# Tuning a minibinder against a Pseudomonas antitoxin

The target was the antitoxin subunit of a Pseudomonas toxin-antitoxin system.

Target sequence: MKVTKRGSSRVPSMVAVLLSGKNSDDRMAIYRAVRSGLALQSVLNMIENSEVYKQRGVLSKIVGASDRTLARRLKMPNEALTAEQSTRALNYAEVLEKATDVLGSRELAEQWMVKPARGLDGEVPIDLISNSVGYELVTDFLTRIEYGVY

Starting minibinder: SKKEKKEFLKAGNKLIDKYFKKSKDKEKIEEAREELKELVAEPEIDDVEFFRRELMGLIKEFQQ

Predicted starting complex, target first:
């Protein structure tokens, strides 16, 4: 498969991976996709693109289901998730994308995601993303370090 | 470790490129890259938050 020419994104954003390559710059389109429900396959594609998200059980956190329920859902990967499940998937994608941009590489972002963070009172960033307050704490922190405000 | 230092150096140069994209002062950019090398050589540079904090301080100094 031929990749795009110079002058376009070389590494697909994690949000673009989640949205099956659609433009991640249109916030209204993202809202509508999440409201309508993302296919489980889209979340699987995102998870496959992050070794840390794969290893830390992010799929089960997004779906919010027992092992038996998750096994049944995996048989129907093209069926839509709820808006709430889709929002959690978007939150995970957005945090990893922002951390990659702020810290300079995916490798450093993933390292940071799984270690206690001094700027988050010793909390592990990946563990915070599953609820809305934790997601806001993580994104606010990344914004502060991006602009040099601690 | 040597692998972690290589990754920090690569990420740091990307961040320098990002924050100096509009700068035409090649001398300042090269000074920032040299300071990055010294930062990465420090024995405690296995902490991503420490690395990011120190690098931003360096970038701010060279943007003056």
């Amino acid at each position: 498969m031929k990749v795009t020419k110079r002058g376009s994104s070389r590494v697909p954003s994690m949000v673009a991976v989640l949205l099956s390559g659609k433009n991640s710059d249109d916030r209204m389109a993202i809202y509508r996709a999440v409201r309508s429900g993302l296919a489980l396959q889209s979340v699987l594609n995102m998870i496959e693109n992050s070794e840390v998200y794969k290893q830390r059980g992010v799929l089960s956190k997004i779906v919010g289901a027992s092992d038996r329920t998750l096994a049944r859902r995996l048989k129907m990967p093209n069926e839509a998730l709820t808006a709430e499940q889709s929002t959690r998937a978007l939150n995970y994608a957005e945090v990893l994308e922002k951390a990659t941009d702020v810290l300079g590489s995916r490798e450093l972002a993933e390292q940071w995601m799984v270690k206690p963070a001094r700027g988050l009172d010793g909390e592990v960033p990946i563990d915070l993303i599953s609820n809305s307050v934790g997601y806001e704490l993580v994104t606010d922190f990344l914004t502060r370090i991006e602009y040099g405000v601690y | 470790s040597k692998k972690e230092k290589k990754e920090f150096l690569k990420a740091g140069n990307k961040l320098i490129d990002k924050y100096f994209k509009k700068s035409k002062d090649k001398e300042k950019i090269e000074e920032a890259r040299e300071e990055l090398k010294e930062l990465v050589a420090e024995p405690e540079i296995d902490d991503v938050e420490f690395f990011r904090r120190e690098l931003m301080g360096l970038i701010k100094e060279f943007q003056q």

Every structure and binding effect described here was computed, not measured.

## The two contact helices

The first variant, p.Lys14His, was computed to be favorable. In binder helix 1, Lys14 had only grazed target Gly104, whereas histidine settled against it. Glycine leaves its stretch of backbone exposed, and a flat ring probably covered that better than a flexible lysine. His14 was carried forward.

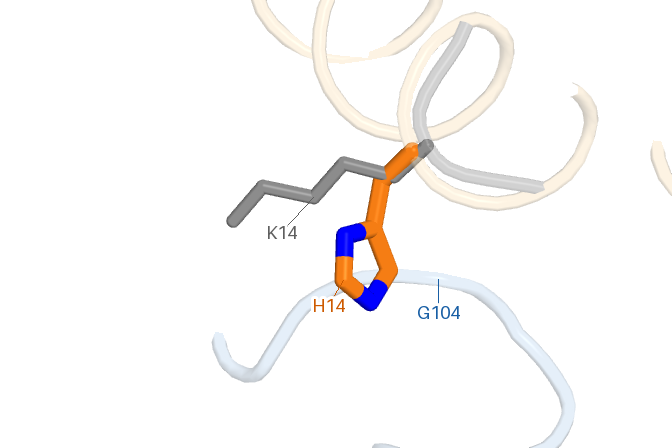
Binder p.Lys14His beside target Gly104, with the old side chain in gray, the new one in orange and the target in blue. The close-ups each come from a single predicted structure, whose polar contacts are dashed; a bond that most other predictions lack is treated as absent in the text.

With p.Lys18Glu/p.Glu49Leu, computed binding went down sharply, and the binder could no longer be placed reliably. Binder Lys18, in helix 1, had formed a salt bridge with target Asp101 and a hydrogen bond to its backbone. Binder Glu49, in helix 3, had hydrogen-bonded to the backbone of target Arg118 and Gly119. Glutamate at 18 would face a like charge, and leucine at 49 cannot accept hydrogen bonds, so either change could have been responsible.

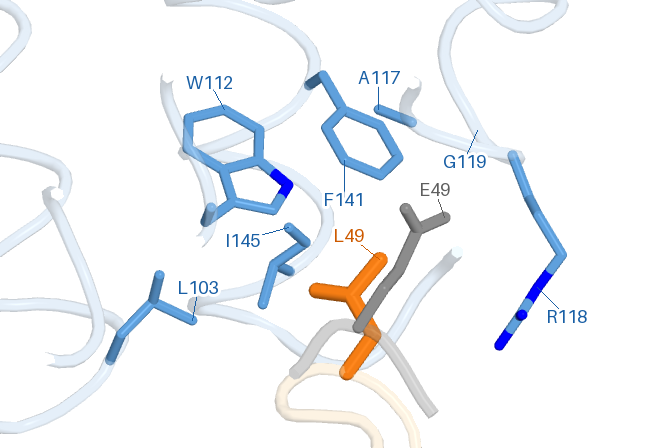
Binder p.Glu49Leu among target residues including Trp112, Arg118, Gly119 and Phe141.

The change p.Arg52Glu was computed to be strongly unfavorable and left no dependable model of the complex. From helix 3, binder Arg52 had hydrogen-bonded to the backbone of target Val102 and lain against Leu103 and Ile145. A carboxylate probably sat badly among these nonpolar side chains and backbone carbonyls, with target Glu146 nearby.

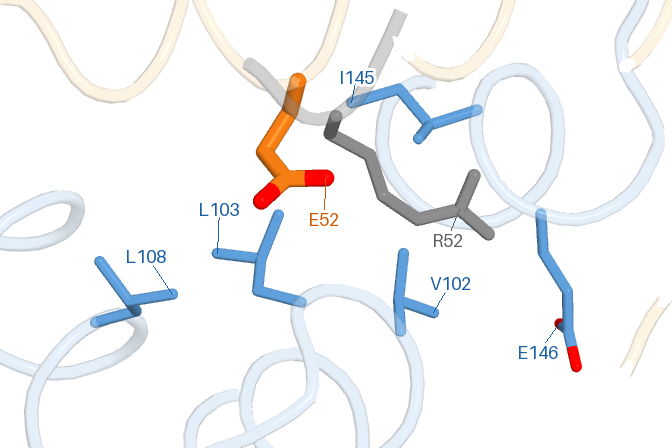
Binder p.Arg52Glu with target Val102, Leu103, Ile145 and Glu146.

The modelled interaction got weaker with p.Glu7Met. Binder Glu7, in helix 1, had just brushed target Glu107 and Leu108, while methionine rested on both and on Gln111. Elsewhere, a hydrogen bond to the target's Glu146 backbone passed from binder Tyr19 to Arg52. These contacts did not explain the decline, but covering more surface was evidently not enough.

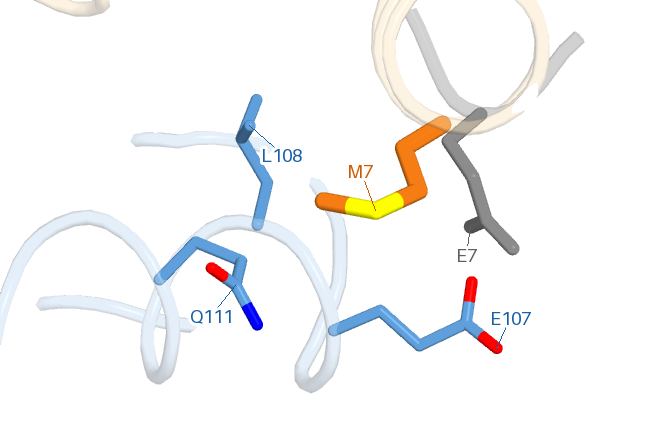
Binder p.Glu7Met beside target Glu107, Leu108 and Gln111.

For p.Lys18Tyr, computed binding fell steeply, and the binder's position became uncertain. Here the lysine was replaced on its own. Tyrosine can donate a hydrogen bond but cannot form a salt bridge with target Asp101, so the site appeared to favor a slender, positively charged side chain.

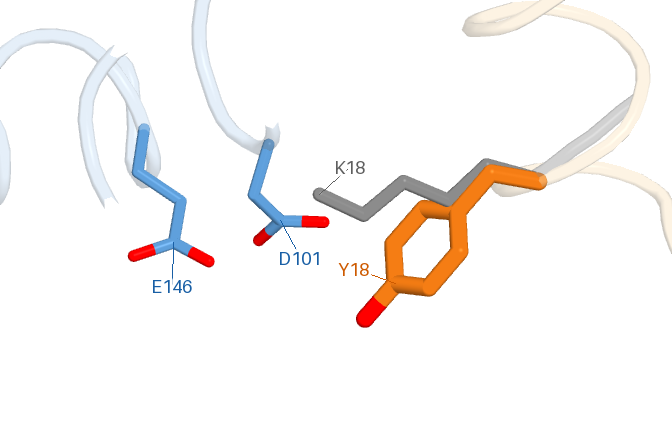
Binder p.Lys18Tyr, overlaid on the earlier design's pose, with target Asp101 and Glu146.

The pair p.Ala11Lys/p.Glu49Asp made the modelled interaction much weaker, with no convincing placement of the binder. Binder Ala11 had fitted against target Gly104 and Leu108, where lysine might lack room. Aspartate kept the charge of binder Glu49 but might fall short of the target's Arg118–Gly119 backbone. The two effects could not be separated.

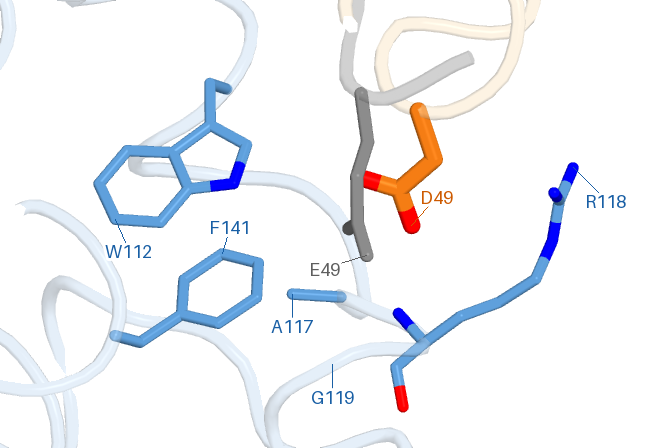
Binder p.Glu49Asp, superimposed on the earlier design's pose, near target Trp112, Arg118, Gly119 and Phe141.

## Helix 3 and the target's C-terminal region

Computed binding went up substantially with p.Arg53Ile. Binder Arg53 had leaned on target Tyr150 alone, but isoleucine contacted both Tyr150 and Ile145, and binder Lys60 came to rest on target Gly148. A branched hydrocarbon presumably suited this nonpolar patch better than a long, charged side chain. Ile53 joined His14 in the best design so far.

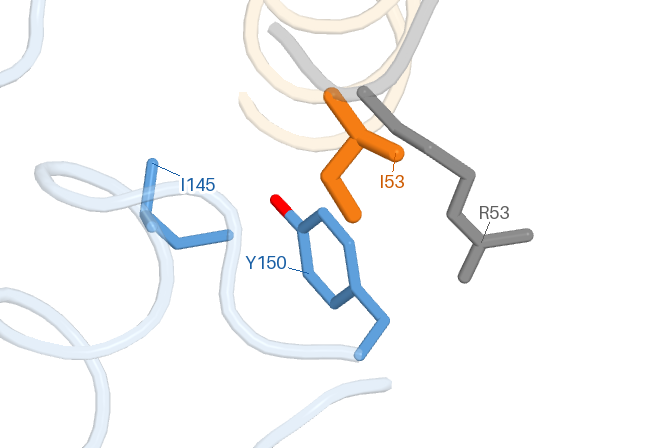
Binder p.Arg53Ile with target Ile145 and Tyr150.

The variant p.Leu15Tyr/p.Arg52Leu was computed to be highly unfavorable. Binder Leu52 still touched target Leu103 and Ile145 but gave up the hydrogen bond to the Val102 backbone. Binder Tyr15 bonded to that backbone instead, abandoning leucine's contact with target Gly104. Although binder Glu7 and Glu49 gained hydrogen bonds, Ala11 and His14 also came away from Gly104. The larger ring may have displaced helix 1, but neither change was tested alone.

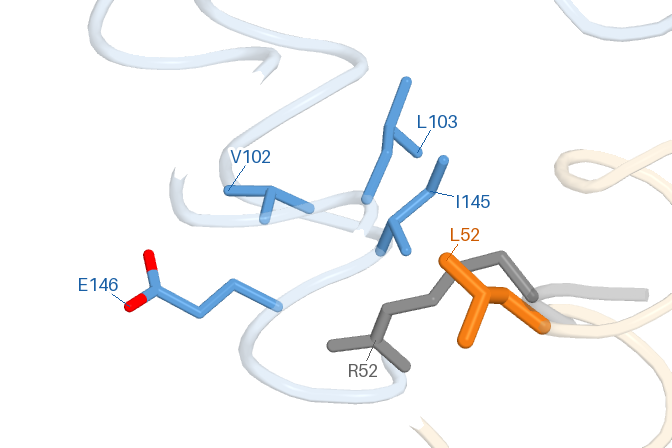
Binder p.Arg52Leu beside target Val102, Leu103, Ile145 and Glu146.

With p.Lys21Glu/p.Arg52Ala, computed binding stayed about level. Binder position 21, in a loop, had no lasting target contact with either residue. Binder Ala52 scarcely reached target Leu103 and Ile145, while binder Met56 picked up contacts with Ile145 and Glu146. Binder Tyr19 and Lys60 lost their hydrogen bonds to the target backbone. The pair was not kept.

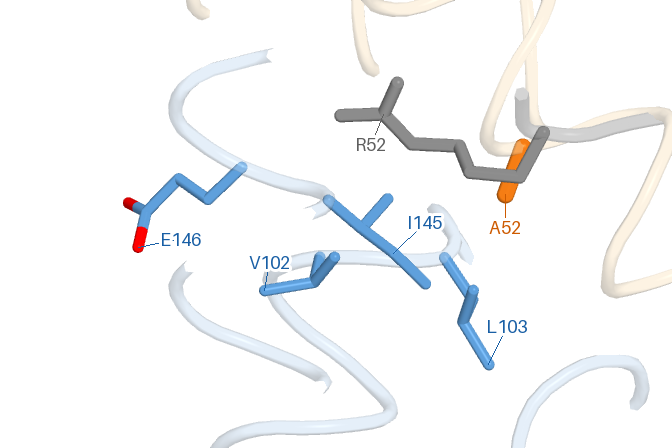
Binder p.Arg52Ala, from the paired variant, with target Val102, Leu103, Ile145 and Glu146.

On its own, p.Arg52Ala also left the modelled interaction essentially unchanged, suggesting that the loop change had mattered little. Binder Met56 again met target Ile145 and Glu146, and binder Lys60 shifted from target Gly148 to Tyr147, perhaps making up for the lost contacts. Arginine was therefore dispensable in this background, and the earlier glutamate had more likely introduced an ill-suited charge than removed something essential. The best design so far retained Arg52.

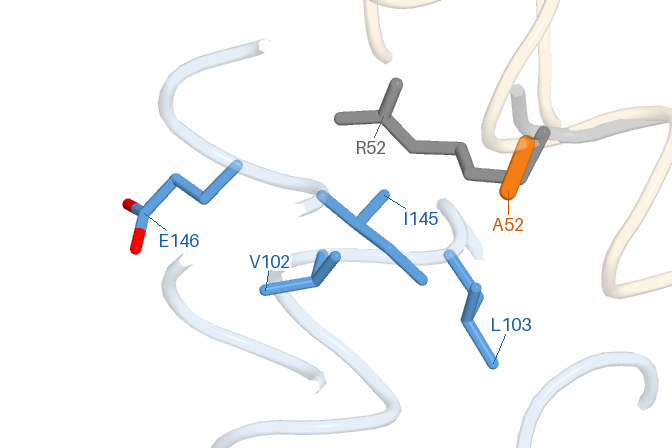
Binder p.Arg52Ala as a single change, near target Val102, Leu103, Ile145 and Glu146.

The modelled interaction got far weaker with p.Ile53Asp. Binder Asp53 touched and hydrogen-bonded to target Tyr150 but lost Ile145. Among other shifts, binder Glu49 left target Phe141 and binder Lys60 left Gly148. A new hydrogen bond apparently could not repay the cost of putting a charge on a nonpolar patch, consistent with isoleucine's advantage over arginine.

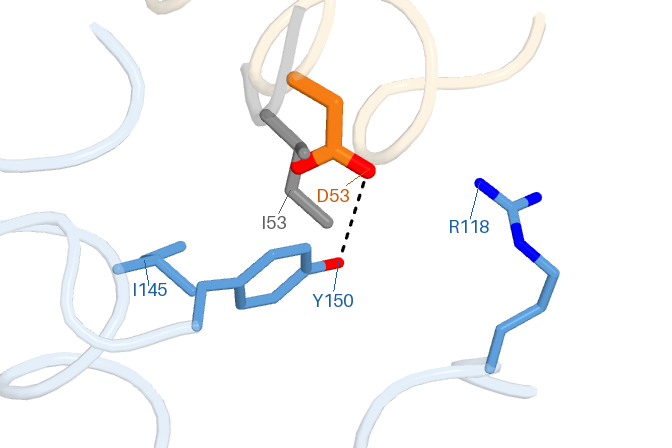
Binder p.Ile53Asp with target Arg118, Ile145 and Tyr150.

The charge reversal p.Lys60Glu sent computed binding down a long way, and no reliable arrangement emerged. Binder Lys60, late in helix 3, had lain against target Gly148 and hydrogen-bonded to its backbone. Glutamate cannot donate such a bond and may have been repelled by the target's nearby Glu146 and C-terminus. Since the Ala52 variants had lost that bond without penalty, repulsion seemed the likelier cause.

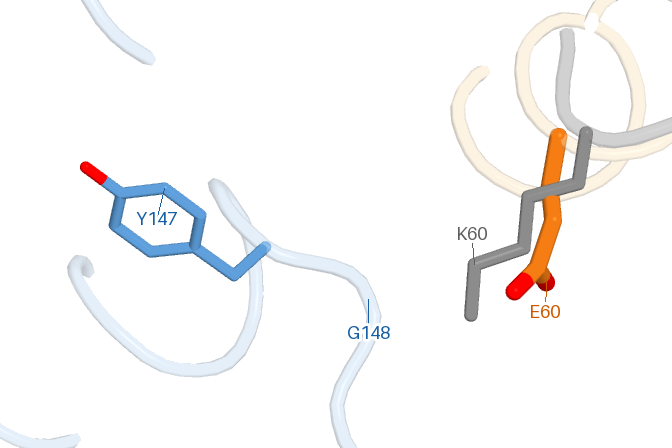
Binder p.Lys60Glu, placed on the earlier design's pose, beside target Tyr147 and Gly148.

## Around target Leu108 and the interface rim

The change p.Phe51Tyr was computed to be markedly unfavorable. Both rings contacted target Leu108 from binder helix 3. With tyrosine, however, binder Lys18 lost its hydrogen bond to the target's Asp101 backbone and binder Ile53 lost target Ile145, while binder Lys60 gained a bond to the target's Tyr147 backbone. The added hydroxyl may have fitted poorly in nonpolar surroundings and nudged the helices out of place.

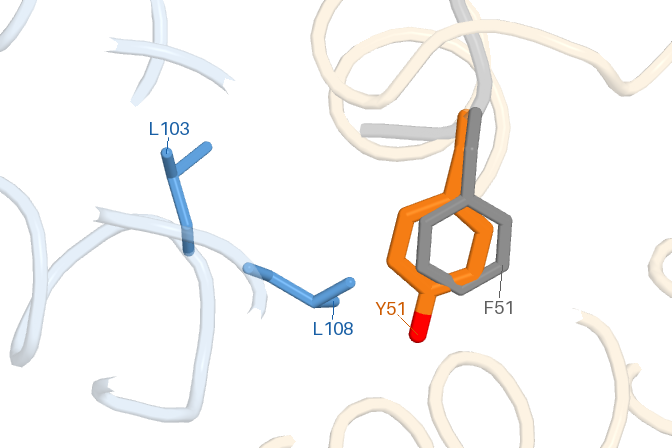
Binder p.Phe51Tyr with target Leu103 and Leu108.

With p.Glu4Gln, the modelled interaction got stronger. Near the start of helix 1, binder Glu4 had made no persistent target contact, whereas glutamine hydrogen-bonded to target Gln111. An amide can both donate and accept hydrogen bonds, and losing a negative charge on the side facing target Glu107 may also have helped. Gln4 was kept, although binder Phe51 lost its contact with target Leu108.

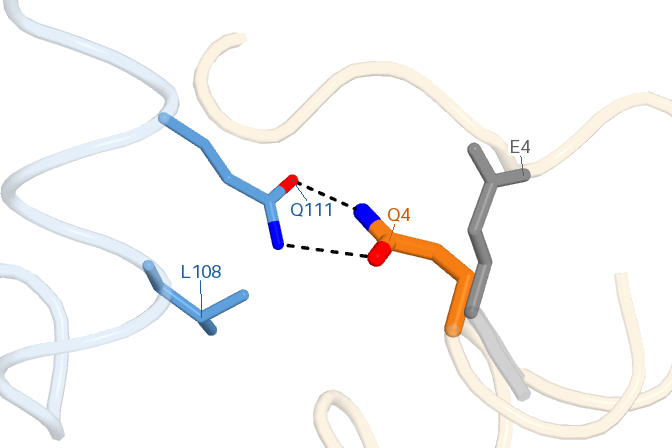
Binder p.Glu4Gln near target Leu108 and Gln111.

Computed binding hardly moved with p.Ala41Gln. Binder position 41 lay in helix 2, and neither residue engaged the target, which probably explained the indifference. Alanine stayed.

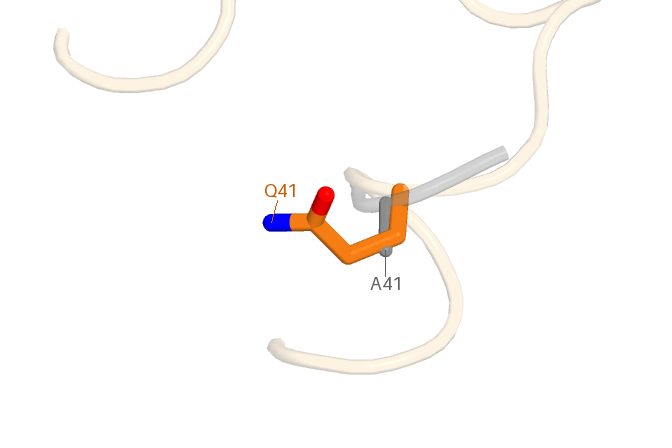
Binder p.Ala41Gln, with no target residue close enough to be drawn.

The variant p.Glu7Leu/p.Lys10Glu was computed to be roughly neutral and was not adopted. Binder Leu7 added target Leu108 to glutamate's contact with Glu107, while binder position 10 remained without a steady partner. Binder Glu49 also gained a hydrogen bond to target Trp112. As with methionine, extra nonpolar contact at position 7 brought no net gain, though here the second change could have masked an effect.

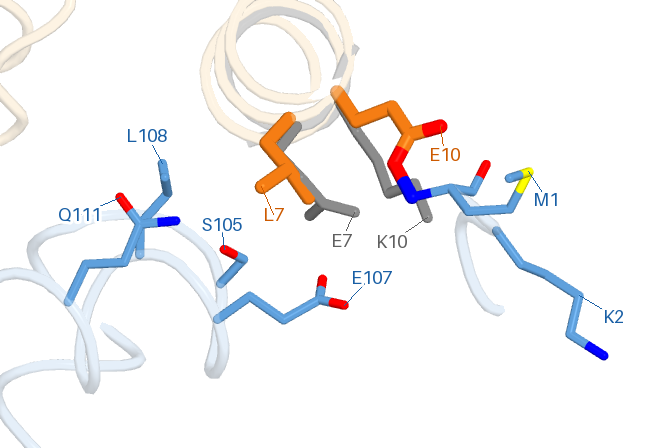
Binder p.Glu7Leu/p.Lys10Glu near target residues including Ser105, Glu107, Leu108 and Gln111.

## The target's Gly104 loop and the binder's surface

Computed binding dropped heavily with p.Leu15Met/p.Lys21Asn. Binder Met15 touched target Gly104 as leucine had, and binder position 21 stayed clear of the target. Elsewhere, binder Lys60 slipped off target Gly148, while binder Glu49 and Phe51 gained contacts. These shifts did not account for so large a loss. Leucine's branched shape may have mattered, but an effect of asparagine on the binder's loop could not be excluded.

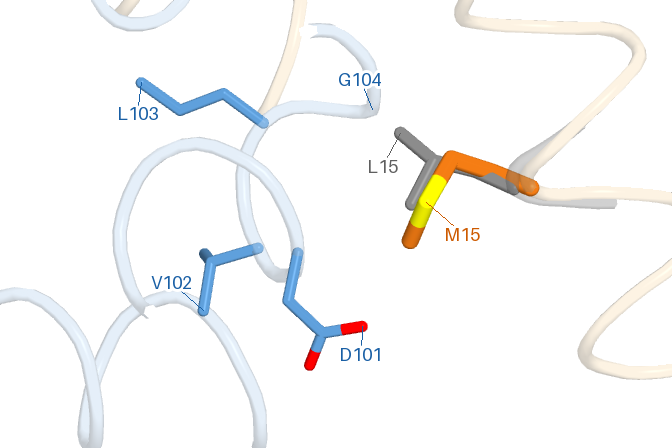
Binder p.Leu15Met with target Asp101, Val102, Leu103 and Gly104.

The pair p.Phe50Ser/p.Glu61Lys was computed to be favorable. Neither of these helix 3 positions held a steady target contact before or after, although binder Phe51 regained target Leu108. The benefit was presumably indirect, perhaps through helix packing or overall charge, and could not be assigned to either change. Both were carried forward.

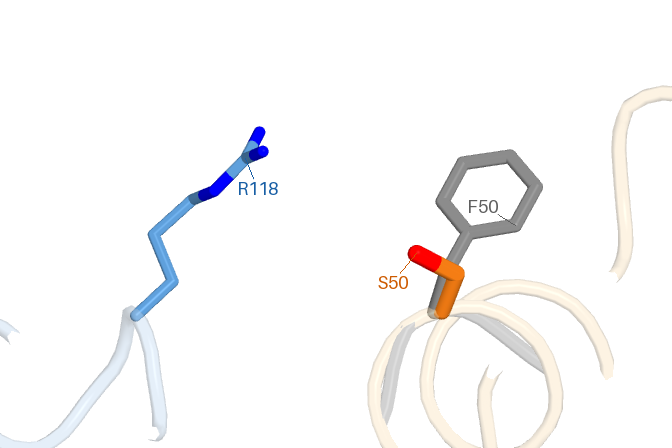
Binder p.Phe50Ser near target Arg118.

The modelled interaction became much weaker with p.Leu15Ala. Binder Ala15 no longer reached target Gly104, binder His14 lost that contact too, and binder Ala11 left both Gly104 and Leu108. This single change suggested that leucine helped seat the middle of helix 1 on the target. The same neighbors had come away in the Tyr15 variant, hinting that the right size and shape mattered more than bulk.

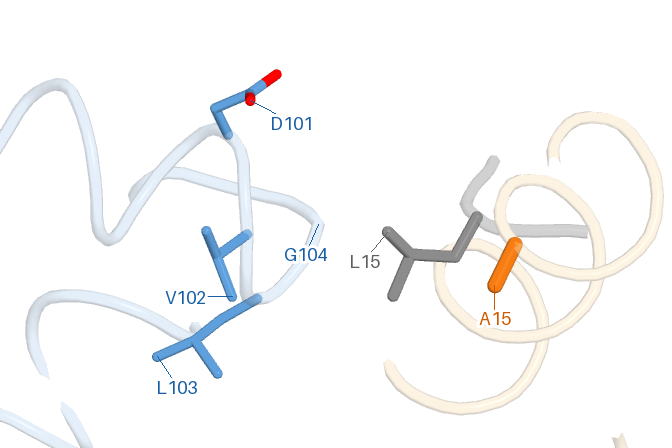
Binder p.Leu15Ala beside target Asp101, Val102, Leu103 and Gly104.

## What the target favors

The best design overall carried p.Glu4Gln/p.Lys14His/p.Phe50Ser/p.Arg53Ile/p.Glu61Lys. Its computed binding was far above that of the starting design, and its interface was predicted with confidence.

Final minibinder: SKKQKKEFLKAGNHLIDKYFKKSKDKEKIEEAREELKELVAEPEIDDVESFRIELMGLIKKFQQ

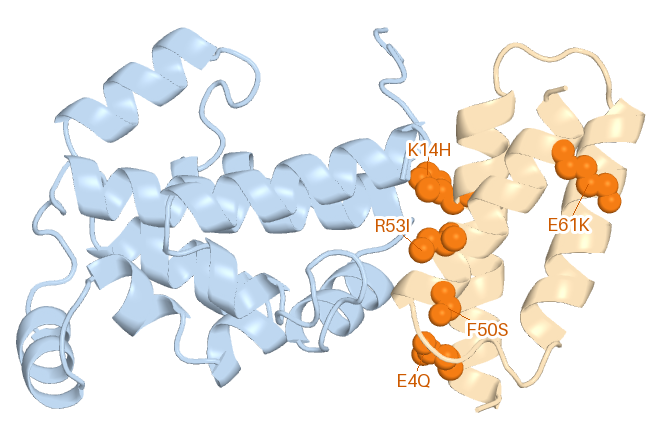
The whole final complex, with the target in pale blue, the binder in pale orange and the side chains that differ from the start as orange spheres.

The predictions favored a close fit of binder helix 1 over target Gly104 and Leu108, with a small Ala11, a flat His14 and a branched Leu15. In helix 3, they favored unmodified Phe51 near target Leu108 and a nonpolar residue such as isoleucine at 53, against target Ile145 and Tyr150. Binder Phe8 and Val48 also contacted target Leu108 but were never varied.

Around that core, the models favored binder Lys18 opposite target Asp101, Lys60 by the target's C-terminal residues, and a neutral amide at position 4 for target Gln111. Binder Glu49 stayed on the target's Arg118–Gly119 backbone, though it was only ever changed together with another residue. Binder position 52 accepted arginine or alanine.

The predictions argued against acidic residues at binder positions 52, 53 and 60, tyrosine at 18 or 51, and shrinking Leu15. They gave no reason to make position 7 nonpolar. Additional contacts alone did not ensure better computed binding, and the models favored side chains whose size and polarity matched the patch of target beneath them.